Client: The target is carbon monoxide dehydrogenase from an unclassified Bradyrhizobium. Its site combines hydrophobic strand, loop and helix residues with several basic side chains.

Target sequence: MKIHNEFSVPVQPAEAWTMLNDIPRVARCAPGAKLLEQSEDGTYAGTISVRLGPVLLNFKGKLIYKEVDEANHRVAAEASGSETKARGTAQANVVFALVSAPEGTRVLVDTDVQLAGSIAQYGRGAALIQNTAQVIMNEFARNFAAQLGPQDGAEGEAQDPAKPISGLKVLFHGVRNTIKG

Starting minibinder, 69 residues: SRAESIMEIMEIQLEKVENGDLDPEEALEDIRGGREDNRASGSDEEIERIMAFFHEKYEKIAAARRARA

A model of the two together, with the target as the first chain:
Amino acid sequence: MKIHNEFSVPVQPAEAWTMLNDIPRVARCAPGAKLLEQSEDGTYAGTISVRLGPVLLNFKGKLIYKEVDEANHRVAAEASGSETKARGTAQANVVFALVSAPEGTRVLVDTDVQLAGSIAQYGRGAALIQNTAQVIMNEFARNFAAQLGPQDGAEGEAQDPAKPISGLKVLFHGVRNTIKG
Amino acid sequence: SRAESIMEIMEIQLEKVENGDLDPEEALEDIRGGREDNRASGSDEEIERIMAFFHEKYEKIAAARRARA
Repeated sequence: MKIHNEFSVPVQPAEAWTMLNDIPRVARCAPGAKLLEQSEDGTYAGTISVRLGPVLLNFKGKLIYKEVDEANHRVAAEASGSETKARGTAQANVVFALVSAPEGTRVLVDTDVQLAGSIAQYGRGAALIQNTAQVIMNEFARNFAAQLGPQDGAEGEAQDPAKPISGLKVLFHGVRNTIKG
Repeated sequence: SRAESIMEIMEIQLEKVENGDLDPEEALEDIRGGREDNRASGSDEEIERIMAFFHEKYEKIAAARRARA
């Protein structure tokens, strides 16, 4: 499954690049993530907790930056992990690239996620997976900006996805009828 | 929408619990956590109603299985 995310940071691309290649810093910005170990081959071991609706998934896995293109400010990374209650496995190929923007730097993130085992059935809920990834990315961006300090006031610009909304009342009535039958 | 997507996941999870492919006690643990997180995150009422409905379904299945043990 393919996911695209974008966020902005209020620093020039060279500074953003340095920060985004500091994997311990990146891990502190990711909600639910813990960095456990760095191997000499550049592999980082860690855990991440991801809530997918009511389901809390706890992964233990690895991350490595496979390709680092300094000239184009582009990274290709691989991540893989097993869910701790043996509900399945996940693998992700992540590409992020930095481009100059009026607000500083825009970060473009493309992720290809492969799920296997029992959790692969959640693929029917692809929109929830995509929305969850966007929420995680927005919180990452907020945490990342907070590390820059008070020099611009761009921190706290949350991409607040439109809140799930009173306009869904019609849908709830349909769900209630189906669920109660 | 987010509420629609959550409902689709919970329908899949319920089917797995009913088919024996997912432990109903595990589904209960997950949904209790999800409801607490929703309360901590602004208490979306539509999501809470969806979660409460499926929580009741999982409880009935879990109770029935405990009674057979």

Consultant: The structures and binding outcomes here all come from computation, and none is measured. Initially, binder helix 1 lies against target Gln121, Tyr122, Arg124 and Leu128, helix 2 reaches target Arg51, Lys85 and Arg87, and all three helices meet target Pro54.

Client: Take that as the parent sequence. Binder Lys16 hydrogen-bonds to the target's Ser118 backbone, Glu26 touches target Lys85, and Asp37 forms a salt bridge with target Arg51. Is Lys16Ile with Glu26Asp and Asp37Arg an upgrade?

Consultant: Yes, a large predicted upgrade, and this mutant becomes the parent sequence. Ile16 rests on target Ser118 and Tyr122, Asp26 still meets Lys85, and Arg37 lies against Arg51 despite their like charges. The binder shifts, its Glu15 pairing with target Arg124 and its Asp21 forming a backbone hydrogen bond with target Arg87. Added hydrophobic packing may help, but no change can be credited alone.

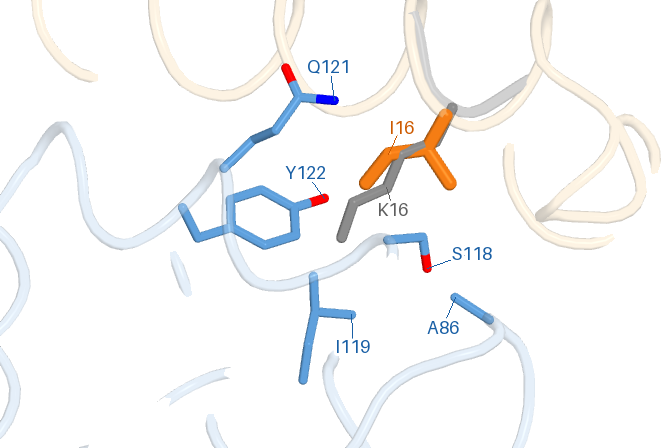
Lys16Ile near target Ala86, Ser118, Ile119, Gln121 and Tyr122, with the old binder laid onto the new pose (old side chain gray, new orange, target blue). The close-ups each come from a single predicted structure, whose polar contacts are dashed; the text follows the consensus of the predictions, so the two can differ.

Client: Binder Gln13 touches target Val55, Ile16 meets target Ser118 and Tyr122, and Arg37 meets target Arg51. Is Gln13Tyr with Ile16Val and Arg37Lys a gain or a loss?

Consultant: Seemingly a large loss in predicted binding, so the parent sequence stays. No reliable placement emerges. Tyrosine might crowd the interface or valine fall short, but their effects cannot be separated.

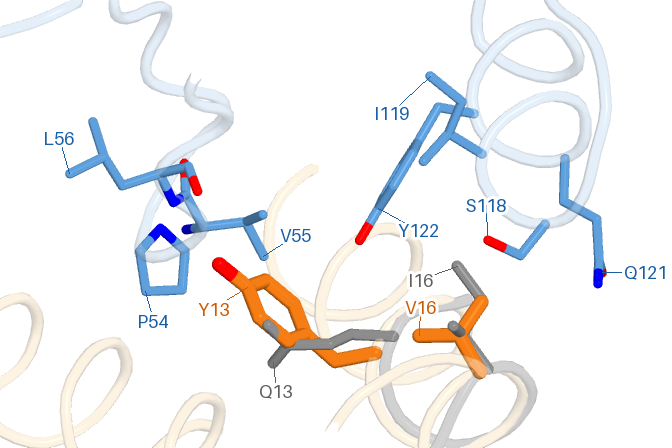
Ile16Val and Gln13Tyr, overlaid on the earlier pose, near target Pro54, Val55, Ser118 and Tyr122.

Client: Ile9, in binder helix 1, sits against target Leu52, Val55 and Leu128. Is Ile9Thr better, worse or the same?

Consultant: Far worse, by prediction. Threonine keeps target Leu52 and Val55 but trades Leu128 for Tyr122. Its smaller, polar side chain probably suits this greasy patch poorly.

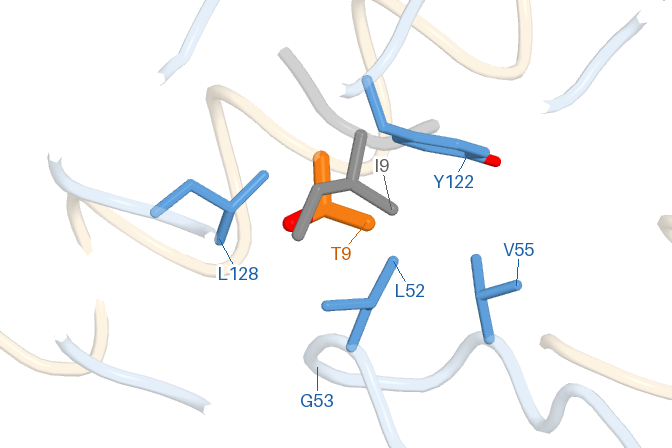
Ile9Thr among target Leu52, Val55, Tyr122 and Leu128.

Client: Ser41, in binder helix 2, has no lasting target contact. How does Ser41Arg affect the thermodynamic favourability of binding?

Consultant: It is predicted to go up, and Arg41 joins the parent sequence. Arginine makes no lasting contact either, though binder Ile9 and Gln13 now reach target Tyr122. The benefit may be indirect; the contacts don't show how it arises.

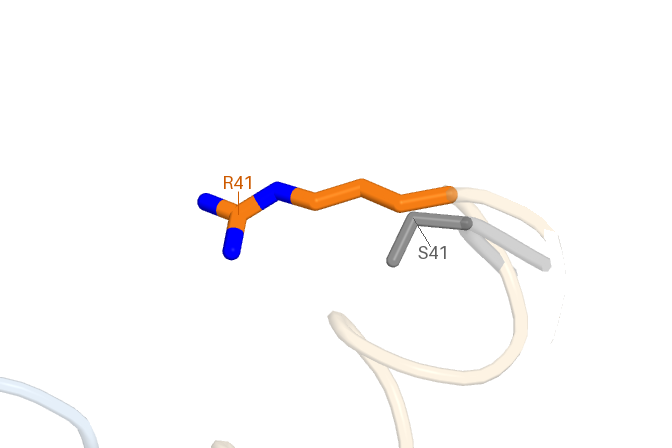
Ser41Arg, with no target residue near enough to draw.

Client: Gly34, also in binder helix 2, grazes target Pro54. Would Gly34His hurt how the binder sticks?

Consultant: Yes, it's predicted to hurt badly, leaving no dependable pose. An imidazole ring may be hard to accommodate among the side chains currently surrounding that spot.

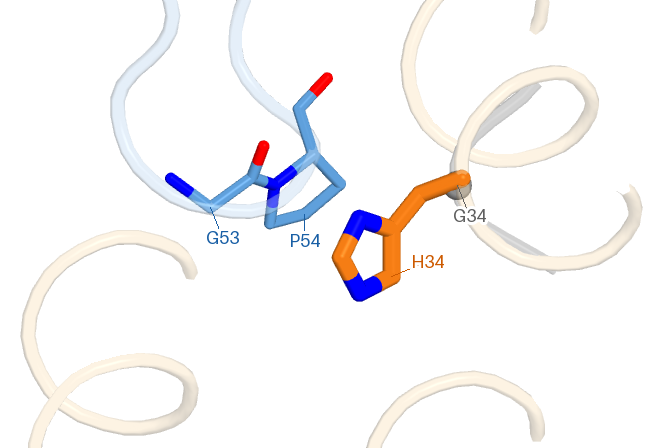
Gly34His, overlaid on the earlier pose, beside target Gly53 and Pro54.

Client: Binder Ile9 now contacts target Leu52, Val55, Tyr122 and Leu128. Is Ile9Leu an upgrade?

Consultant: No, a predicted downgrade. Leucine loses target Val55, while binder Gln13 leaves target Tyr122 and binder Ile31 leaves target Pro54. The two isomers are similarly hydrophobic, so where the side chain branches seems to matter.

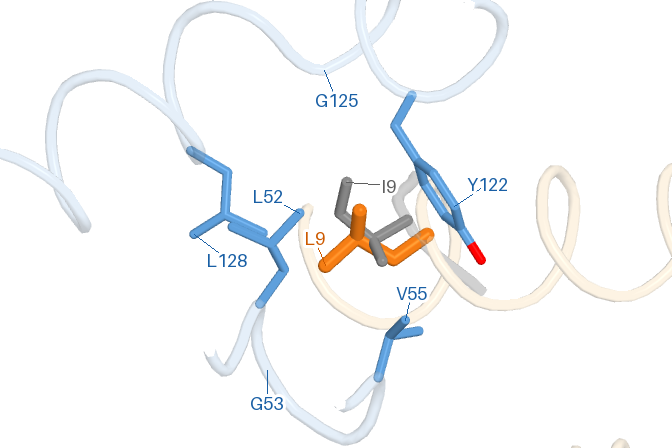
Ile9Leu among target Leu52, Val55, Tyr122 and Leu128.

Client: Ile16, in binder helix 1, rests on target Ser118 and Tyr122. In your view, is Ile16Leu a gain or a loss?

Consultant: Seemingly a heavy loss, as modelled. Leucine keeps both partners and adds target Gln121, but binder Gln13 loses target Tyr122. Isoleucine's shape may fit better, although these contacts hardly explain so large a drop.

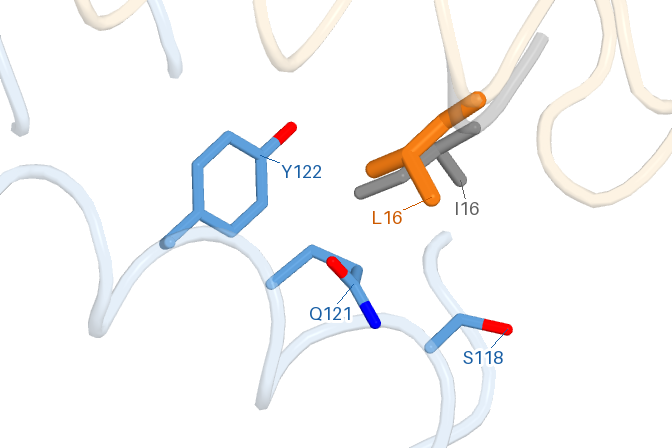
Ile16Leu beside target Ser118, Gln121 and Tyr122.

Client: Ile31, in binder helix 2, leans on target Pro54. Is Ile31Met better than the parent sequence, worse or the same?

Consultant: Much worse, in the prediction. Methionine still reaches Pro54, but binder Ile16 loses target Ser118 and binder Leu22 loses target Lys85. The longer, more flexible chain may disturb how the binder sits.

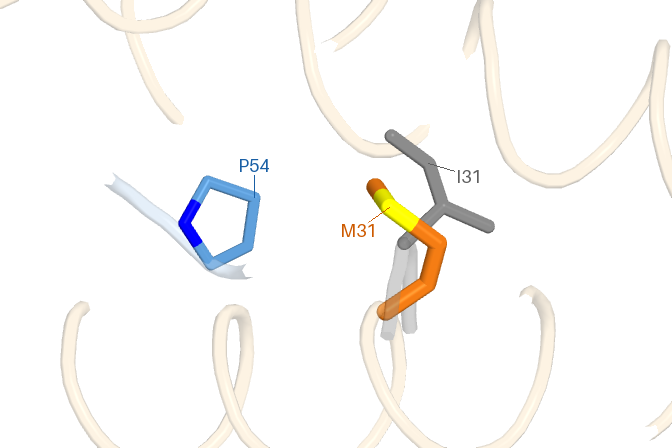
Ile31Met next to target Pro54.

Client: Binder Arg2 has no persistent target partner, Ile9 occupies the hydrophobic patch, and Gly34 skims target Pro54. How do Arg2Glu, Ile9Leu and Gly34His together affect the favourability of binding?

Consultant: It goes down sharply in the computation, with no trustworthy pose. Ile9Leu and Gly34His are each unfavourable alone, which plausibly accounts for it; Arg2Glu's share is unknown.

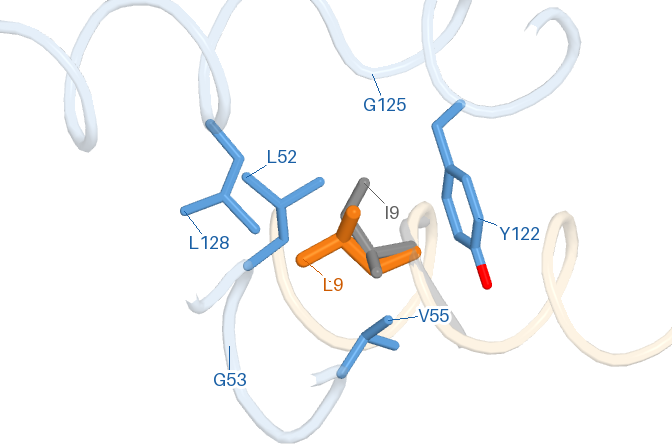
Ile9Leu, overlaid on the earlier pose, among target Leu52, Val55, Tyr122 and Leu128.

Client: Asp21, in a binder loop, hydrogen-bonds to target Ser118. Would Asp21Leu hurt binding?

Consultant: Yes, it's expected to hurt greatly. Leucine touches Ser118, but its side chain cannot hydrogen-bond. Binder Leu22 and Asp30 pick up target Arg87, while binder Ile9 and Gln13 lose target Tyr122. The polar link may help position helix 1.

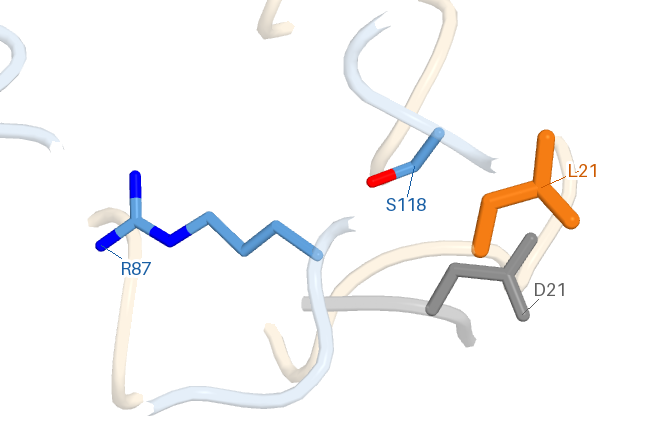
Asp21Leu near target Arg87 and Ser118.

Client: Binder Gln13 touches target Val55 and Tyr122, Gly34 brushes target Pro54, and Arg2 has no regular partner. Is Arg2Glu with Gln13Ala and Gly34His an upgrade?

Consultant: No, more of a predicted sidegrade, so the parent sequence stands. Ala13 keeps only Tyr122, Glu2 stays unengaged, and His34 settles on Pro54 as binder Ile31 loses it. Histidine is tolerated here, perhaps because the small alanine frees room, though no mutant isolates that change.

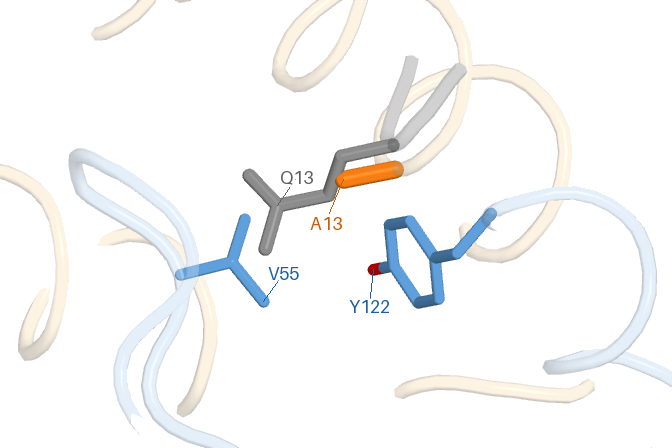
Gln13Ala beside target Val55 and Tyr122.

Client: Binder Ile9 fills the hydrophobic patch, Ile16 meets target Ser118 and Tyr122, and Asp21 bonds to that serine. Is Ile9Leu with Ile16Tyr and Asp21Leu a gain or a loss?

Consultant: Seemingly a major loss in computed binding, and the placement is uncertain. Both leucine changes fare poorly alone, so the tyrosine cannot be judged separately.

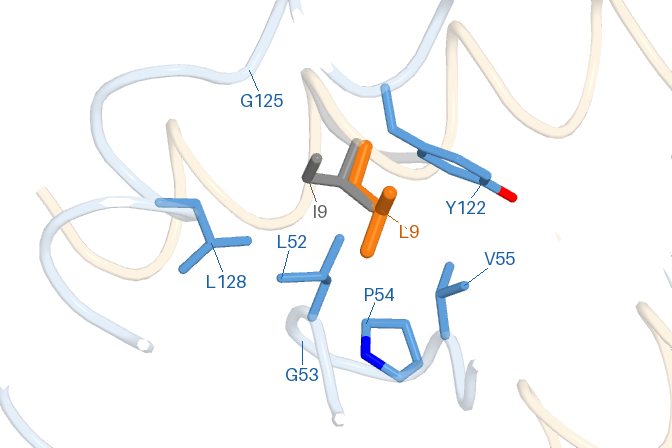
Ile9Leu, overlaid on the earlier pose, near target Leu52, Pro54, Val55, Tyr122 and Leu128.

Client: Ile6, in binder helix 1, lightly contacts target Gly53 and Pro54. Is Ile6Pro better, worse or the same?

Consultant: Predicted to be far worse, with no convincing pose. Proline lacks the backbone amide hydrogen a helix uses, so it probably distorts this contact-rich helix.

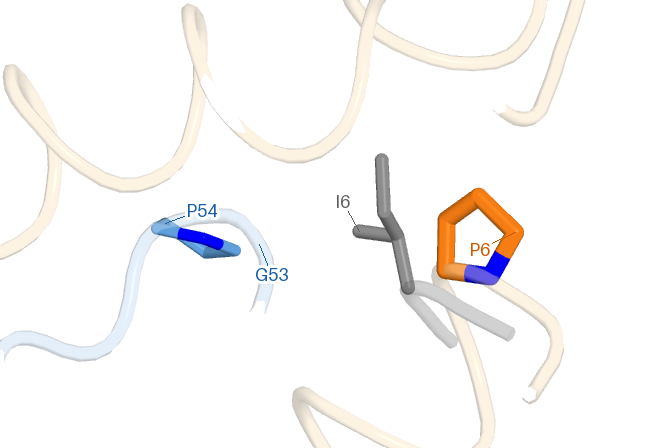
Ile6Pro, overlaid on the earlier pose, by target Gly53 and Pro54.

Client: Glu8, in the same helix, only just reaches target Arg124 and Gly125. What does Glu8Asp do to the favourability of binding?

Consultant: It goes down steeply, as modelled. Asp8 holds no stable contact, binder Gln13 loses target Tyr122, and binder Leu22 swaps target Lys85 and Ala86 for Arg87. Aspartate's shorter reach and weaker helix preference could both contribute.

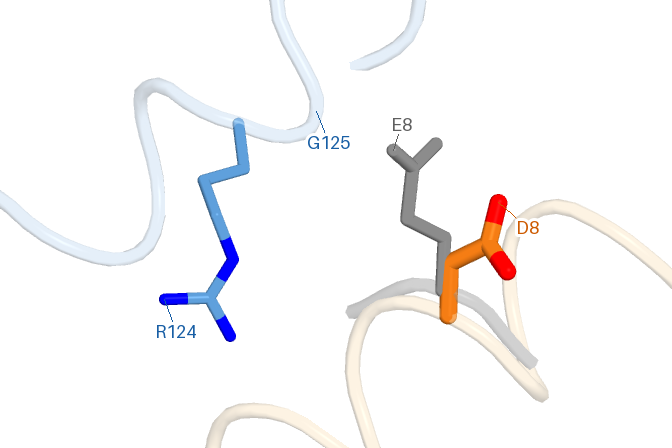
Glu8Asp near target Arg124 and Gly125.

Client: Binder Ser5 touches target Leu128, Ile9 sits in the hydrophobic patch, and Asp21 bonds to target Ser118. Would Ser5Asn with Ile9Tyr and Asp21Asn hurt?

Consultant: Yes, it's predicted to hurt severely, and the binder cannot be placed reliably. Tyrosine may be too bulky for the patch, but either asparagine could share the blame.

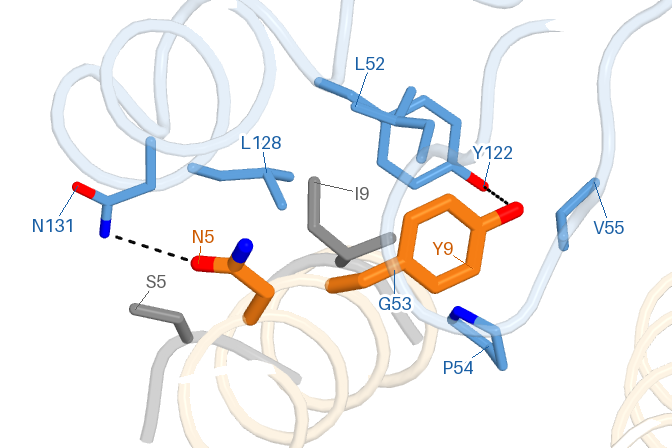
Ile9Tyr and Ser5Asn near target Leu52, Val55, Tyr122, Leu128 and Asn131.

Client: Ile12, in binder helix 1, lies against target Gln121, Tyr122 and Arg124. Is Ile12Val an upgrade?

Consultant: No, a large predicted downgrade. Valine keeps Gln121 and Tyr122 but loses Arg124, and binder Gln13 exchanges packing against target Tyr122 for a hydrogen bond. With one carbon fewer, valine probably cannot span this surface.

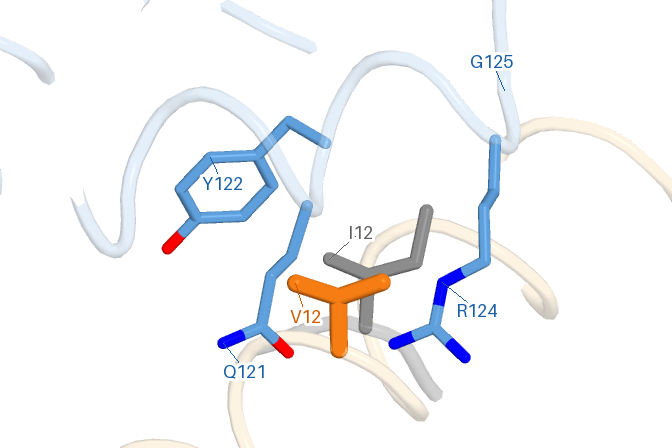
Ile12Val beside target Gln121, Tyr122, Arg124 and Gly125.

Client: Which design is best overall?

Consultant: The one carrying Lys16Ile, Glu26Asp, Asp37Arg and Ser41Arg. It is predicted to bind far better than the start, with a confidently modelled interface.

Final sequence: SRAESIMEIMEIQLEIVENGDLDPEDALEDIRGGRERNRARGSDEEIERIMAFFHEKYEKIAAARRARA

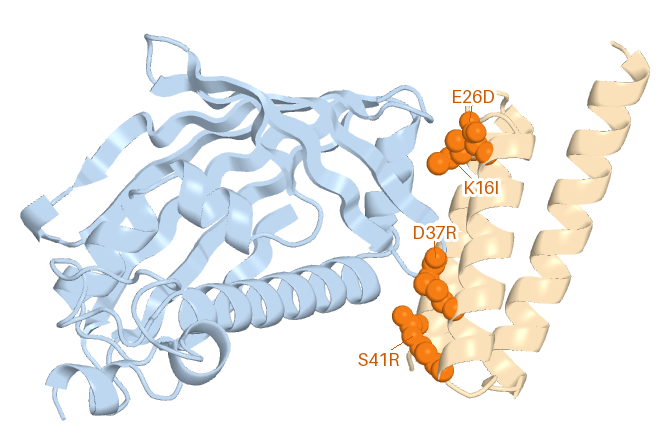
The final complex, with the target pale blue, the binder pale orange and side chains differing from the start as orange spheres.

Client: So what does this target want from a binder?

Consultant: The predictions favour an intact helix 1 with closely fitted hydrophobic side chains: Ile9 against target Leu52, Val55, Tyr122 and Leu128, Ile12 across target Gln121, Tyr122 and Arg124, and Ile16 on target Ser118 and Tyr122. Binder Met10, Ile31 and Met51 gather around target Pro54, with isoleucine preferred over methionine at 31.

Around that core, the favoured design uses acidic side chains. Binder Asp21 hydrogen-bonds to target Ser118, while binder Glu15 and Asp30 pair with target Arg124 and Lys85, although neither salt bridge is probed directly. The predictions also prefer Glu8 and Arg41 in the binder despite little or no direct contact.

They disfavour proline at binder position 6, threonine at 9, leucine at 21, and histidine at 34 unless other changes accommodate it. Above all, they discourage treating similar hydrophobic residues as interchangeable: even leucine at 9 or 16, or valine at 12, weakens predicted binding.